User: The target is a YbjQ family protein from Rhodococcus.

Target sequence: MIIATTNDIPGARITQVFGQVFGLTVRSRNIGSSFGSMVKSVRGGELKGVTQLLHDARQEALQRLQAEAEAVGANAVIAFRFETNEYADSGVEVCAYGTAVTI

Starting minibinder: MTIIFELTYRGKRYLVIAIRLSDRTDGYRVIIYELTDEGKKLIVSQVVTITIEGVDDPDEFRRFLRKIVRRVARKFIRILEENQ

Co-folded model of the target and the binder:
Amino acid sequence: MIIATTNDIPGARITQVFGQVFGLTVRSRNIGSSFGSMVKSVRGGELKGVTQLLHDARQEALQRLQAEAEAVGANAVIAFRFETNEYADSGVEVCAYGTAVTI
Amino acid sequence: MTIIFELTYRGKRYLVIAIRLSDRTDGYRVIIYELTDEGKKLIVSQVVTITIEGVDDPDEFRRFLRKIVRRVARKFIRILEENQ
């Protein structure tokens, strides 16, 4: 699966456009200390665990995006974007999206 | 588990459905229809991952999930409108 932030892929011609695909992951927590400790720290709100949580969420969102693109018959995603939202004690949201195409 | 609700976004009405896929834990198929005078038009059908921890009460879990699905639906609708 080829993923590009641009509207084209150099050296390739787009043969079909399937439309938007999304890879979205929400990791959320209503109550409790373990997730809250990972997201907030006594020493300023950044922990090694928060960095890993965001990395894992980005990887999961990307994998979901590729699965959704494959499900519609695409072999590439163009105009690729990430959006990340962080919620204080409620978690993180990562959304990968783009246009699914064939080349 | 299935969550169903309507939402209004920028003057348009939508029906939002989220269906938990199975024991694959945190996968949900989110389906969004735009509601028009002529019926409903499918605009989104895809899987998202929603992980909720620290909620043991089923009714509380459902309410929290509904809040998350509403936010997800608004994001999908916004992105689709921006990339027309």
């Amino acid at each position: 699966m080829i993923i590009a932030t641009t509207n084209d892929i150099p050296g390739a011609r787009i043969t079909q456009v399937f439309g938007q695909v999304f890879g979205l992951t929400v990791r959320s927590r209503n109550i409790g200390s373990s997730f809250g400790s990972m997201v907030k720290s006594v020493r300023g709100g950044e922990l090694k665990g928060v960095t890993q949580l965001l990395h894992d969420a980005r990887q999961e969102a990307l994998q979901r995006l590729q699965a959704e693109a494959e499900a519609v018959g695409a072999n590439a995603v163009i105009a690729f974007r990430f959006e990340t939202n962080e919620y204080a004690d409620s978690g993180v949201e990562v959304c990968a999206y783009g246009t699914a195409v064939t080349i | 588990m299935t969550i169903i609700f309507e939402l209004t976004y920028r003057g348009k009405r939508y029906l939002v459905i989220a269906i938990r896929l199975s024991d694959r834990t945190d996968g949900y198929r989110v389906i969004i229809y735009e509601l028009t005078d002529e019926g409903k038009k499918l605009i989104v059908s895809q899987v998202v991952t929603i992980t909720i921890e620290g909620v043991d009460d089923p009714d509380e879990f459902r309410r929290f999930l509904r809040k998350i699905v509403r936010r997800v639906a608004r994001k999908f609708i916004r992105i689709l409108e921006e990339n027309q």

Advisor: Every structure and binding outcome here is predicted, and none comes from a measurement.

User: Is the binder mutant E60W/I68L predicted to outperform the starting template?

Advisor: No, it is about on par, so the template stays. In the binder's helix, position 60 only grazes target N30 as either glutamate or tryptophan, and leucine at 68 rests against target V26 as isoleucine does.

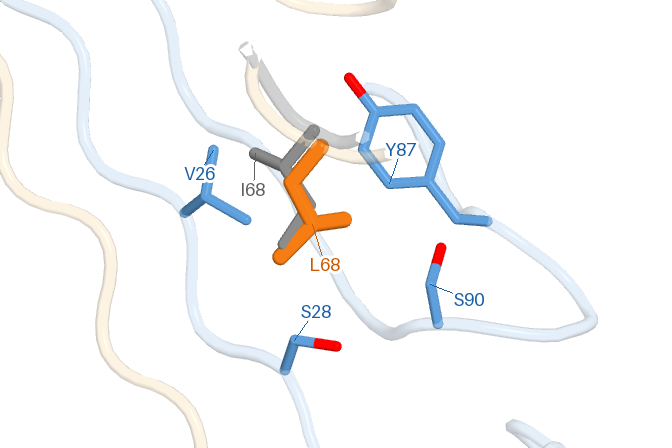
I68L near target V26, S28, Y87 and S90, with the old side chain gray, the new one orange and target residues blue. Throughout, dashed lines are the polar contacts of just the one model drawn; a bond that most other predictions lack is treated as absent in the text.

User: If I68M/R71K were built, would it beat the template?

Advisor: Probably not; it is predicted to fall short. The template's helix sets I68 against target V26 and R71 against target Y87, whereas the mutant cannot be placed reliably. Either substitution could be responsible.

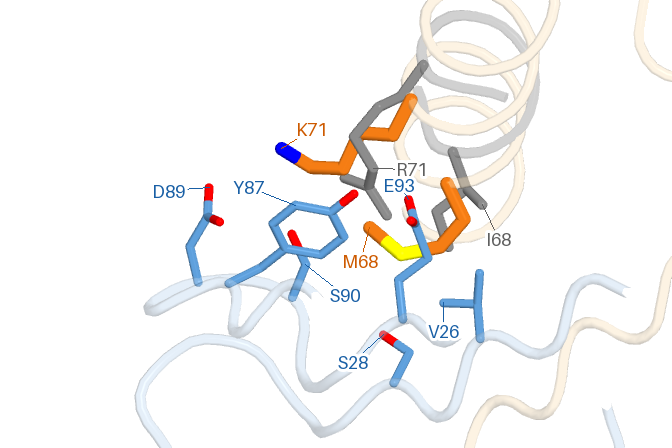
I68M and R71K beside target V26, Y87, D89 and E93.

User: Suppose someone swaps in F64R/F76M. Is that an upgrade?

Advisor: Yes, a predicted upgrade, and it becomes the template. Binder F64 only brushes target S28 and S90, while arginine hydrogen-bonds to S28, plausibly suiting this polar patch. Further along the helix, M76 keeps phenylalanine's contacts with target F22 and L24, and binder N83 gains a hydrogen bond to target Q20. Neither substitution can be credited alone.

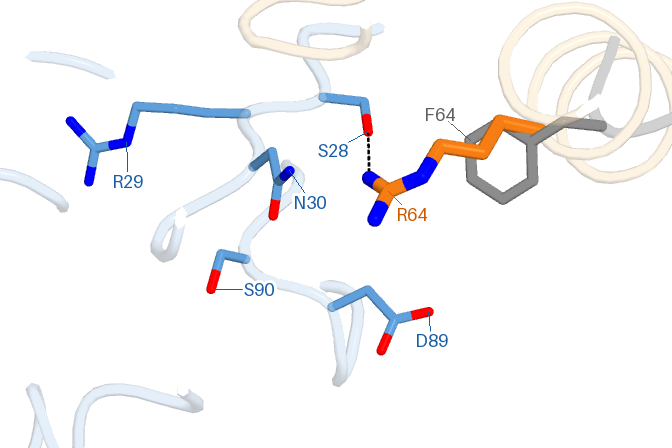
F64R among target S28, R29, N30, D89 and S90.

User: Is it correct that T49I outperforms the new template?

Advisor: No, predicted binding is on par, and the template stands. Binder position 49 lies in the strand that pairs with target L24 and V26. Isoleucine preserves those backbone hydrogen bonds and the contact with target T25, and also reaches target R64, to no evident benefit.

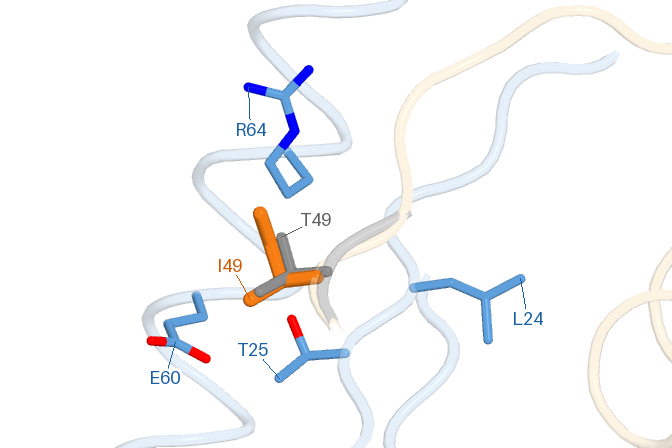
T49I beside target L24, T25, E60 and R64.

User: Assuming E53I/I68V were made, would it bind better?

Advisor: Probably not; it is expected to trail the template. Binder strand position 53 keeps its backbone bonds to target S28 and N30, and V68 still meets target V26. The contacts leave the decline unexplained.

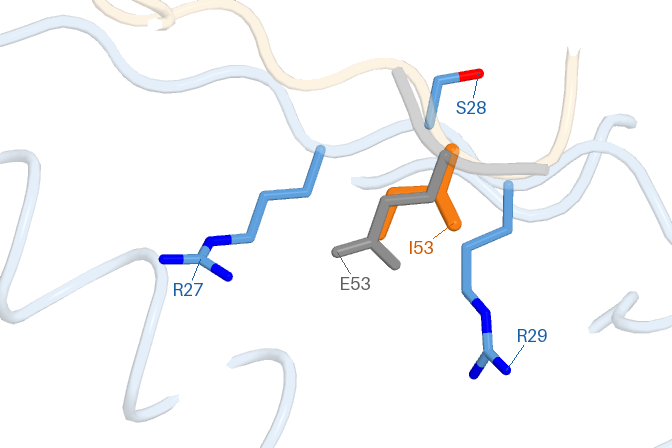
E53I next to target R27, S28 and R29.

User: Would swapping in V48K/I68L be an upgrade?

Advisor: No, a large predicted downgrade, with no dependable bound arrangement. In the template, V48 lies against target L24 and I68 against target V26. Since I68L is tolerated alongside E60W, suspicion falls on lysine bringing a charge into the strand's hydrophobic contact.

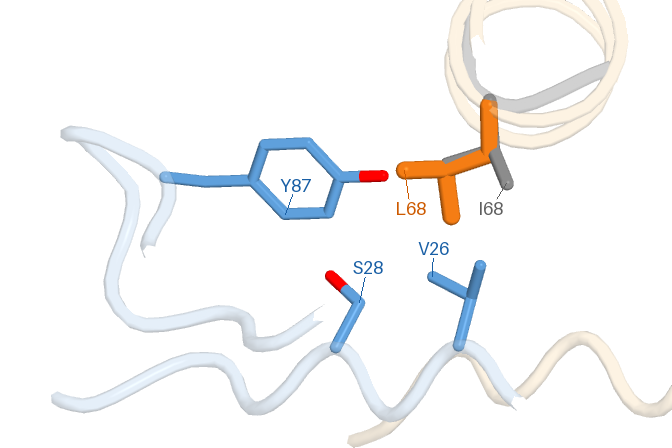
I68L near target V26, S28 and Y87, with the mutant overlaid on the template's pose.

User: Is it fair to say Q46N/T49I outperforms the template?

Advisor: Yes, it does in the prediction, and both substitutions carry forward. On the binder's strand, the shorter N46 retains glutamine's hydrogen bond to the target F22 backbone and its packing with target F22 and E68. Binder I49 adds contacts with target E60 and R64, while binder L80 loses touch with target F22. T49I alone is about neutral, which points to Q46N or the combination.

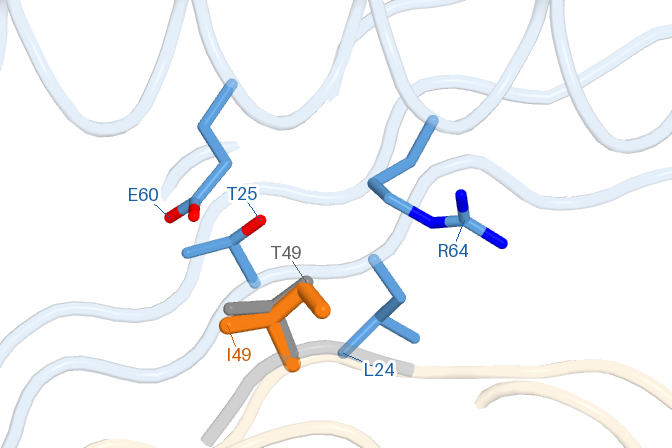
T49I with target L24, T25, E60 and R64.

User: If M76Y were built, would it beat this template?

Advisor: Probably not; its computed binding is weaker. Binder M76 touches target F22 here, and tyrosine reaches target L24 too. Other contacts appear, including binder I50 with target V26, but binder N46 loses its packing with target F22 and E68, and binder V47 its backbone hydrogen bond to E68. The larger, more polar side chain may unsettle the strand.

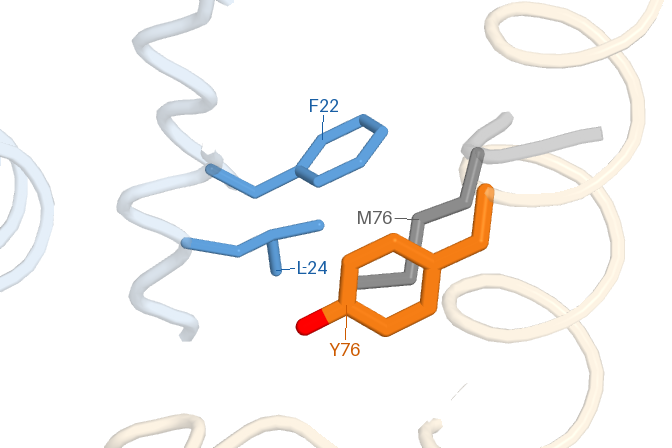
M76Y against target F22 and L24.

User: Suppose R78M/L80F goes in. Is binding improved?

Advisor: No, it is predicted to drop sharply, and no convincing complex emerges. Methionine cannot form the salt bridge from binder R78 to target E83, and phenylalanine adds bulk where binder L80 meets target Q20. The effects of these helix substitutions cannot be separated.

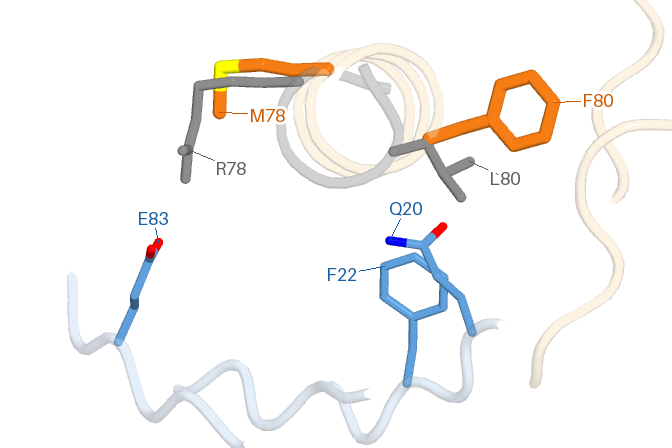
R78M and L80F near target Q20, F22 and E83.

User: Does K40P/M76L outperform the template?

Advisor: No, it is predicted to underperform badly. Binder L76 still touches target F22, which binder L80 regains, but binder I79 and N83 lose their contacts with target Q20. Binder position 40 has no lasting target contact either way. Proline lacks a backbone NH and may disturb that strand, though leucine could also contribute.

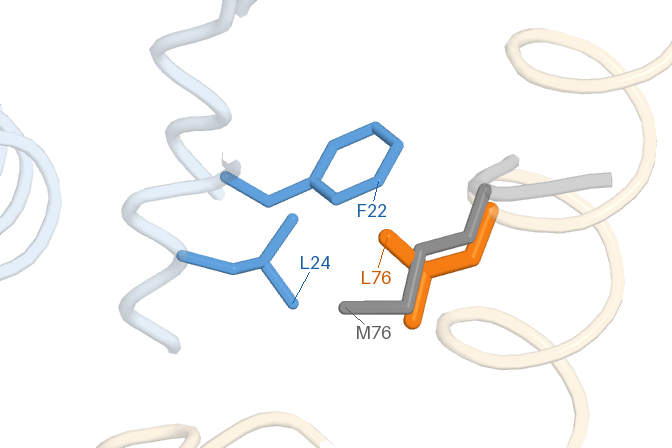
M76L beside target F22 and L24.

User: Assuming M76G/L80I were made, would it come out ahead?

Advisor: Probably not; it falls far short in the prediction, with an uncertain position on the target. Glycine removes the binder side chain that covers target F22, while isoleucine reshapes the one meeting target Q20.

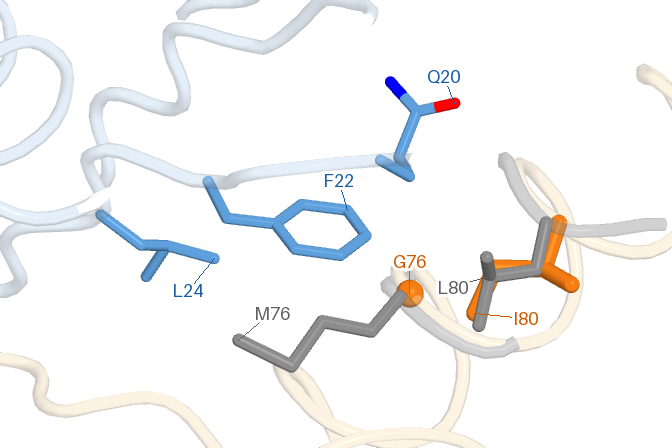
M76G and L80I near target Q20, F22 and L24, with the mutant superimposed on the template's pose.

User: Would N46Y/T51W be an upgrade?

Advisor: No, a steep predicted downgrade, without a trustworthy binding mode. In the template, N46 hydrogen-bonds to the target F22 backbone, and T51 pairs with target V26 and S28 while touching R27. Large rings at either site might obstruct strand pairing.

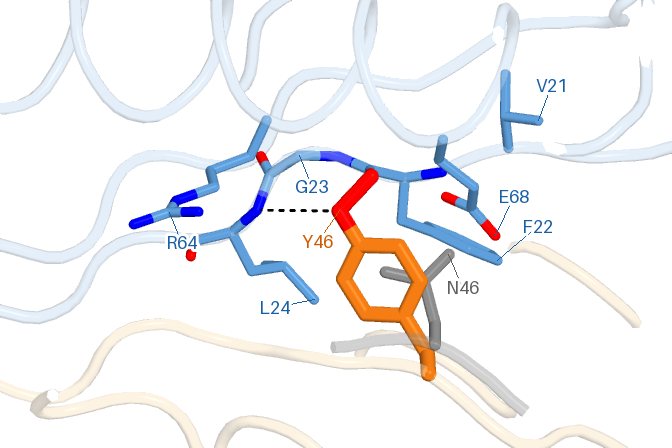
N46Y among target V21, F22, L24, R64 and E68.

User: Is it correct that N46F alone outperforms the template?

Advisor: No, its modelled binding is far poorer, and its placement is unreliable. Phenylalanine cannot make the amide's hydrogen bond to the target F22 backbone and may crowd target E68. That fits with glutamine and asparagine both being accommodated here.

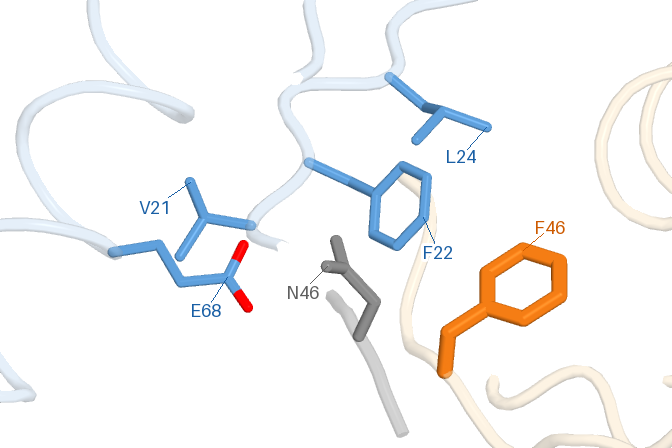
N46F beside target V21, F22, L24 and E68.

User: If M76G were built by itself, would it beat the template?

Advisor: Probably not; it is expected to lag far behind, with no well-defined complex. So this substitution is damaging even without L80I, probably because glycine gives up the packing on target F22 and loosens the binder's helix.

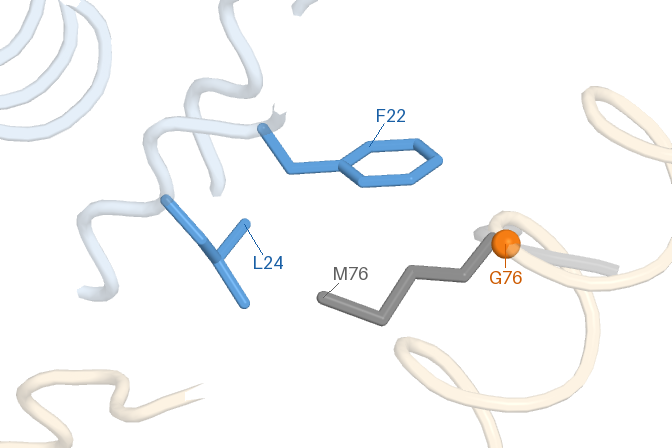
M76G next to target F22 and L24.

User: Suppose someone swaps in I79Y. Is that a step up?

Advisor: No, a large step down in predicted binding. Binder I79 nestles among target Q20, F22 and Y97, whereas the mutant finds no credible fit. Tyrosine may be too long or too polar for that spot.

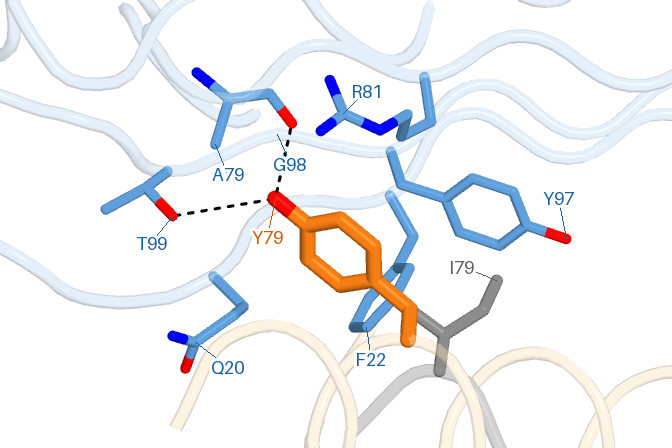
I79Y among target Q20, F22, R81 and Y97.

User: Is it correct to say R20Q outperforms the template?

Advisor: Yes, it is predicted to, and it becomes the template. Binder position 20, in the second strand, makes no consistent target contact as either residue. However, binder loop residue R24 gains a salt bridge to target E60, so removing the charge may help indirectly.

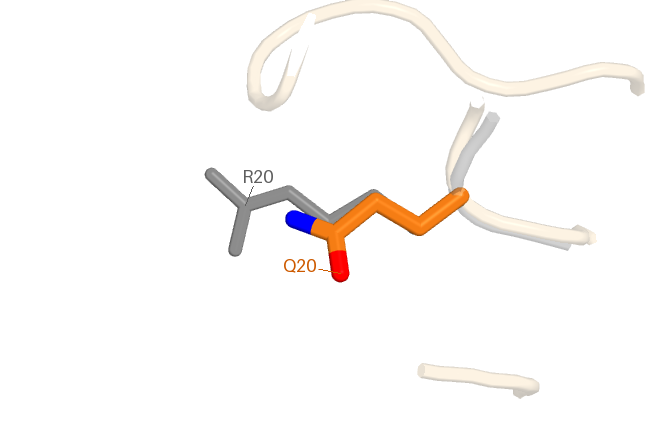
R20Q in the binder, with no target residue near enough to draw.

User: Which design is best overall, and what does this target want?

Advisor: The best is R20Q/Q46N/T49I/F64R/F76M, predicted to bind far better than the start, with a confidently modelled interface.

Its sequence: MTIIFELTYRGKRYLVIAIQLSDRTDGYRVIIYELTDEGKKLIVSNVVIITIEGVDDPDEFRRRLRKIVRRVARKMIRILEENQ

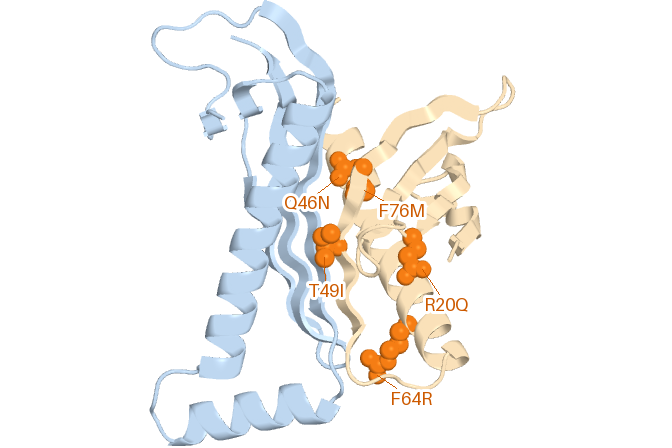
The final complex, with the target pale blue, the binder pale orange and side chains that differ from the start as orange spheres.

The predictions favor a binder strand whose backbone at 49, 51 and 53 pairs with target L24, V26 and S28. An amide at binder 46 bonds to the target F22 backbone, with asparagine preferred alongside I49. Hydrophobic binder residues V48, I50, I68, V72, M76 and I79 cover target F22, L24, V26 and Y97.

Around that core, they favor positive side chains facing the target's acids: binder K75 and R78 at target E83, binder K67 at target D89, and binder R24 at target E60. Binder R64 hydrogen-bonds to the target D89 backbone and binder N83 to target Q20. Away from the interface, binder position 20 does better as glutamine than arginine.

In the binder, the predictions disfavor phenylalanine at 46, glycine or tyrosine at 76, and tyrosine at 79. Tyrosine at 46, lysine at 48, proline at 40 and loss of R78 also look risky, though each appears only together with another substitution.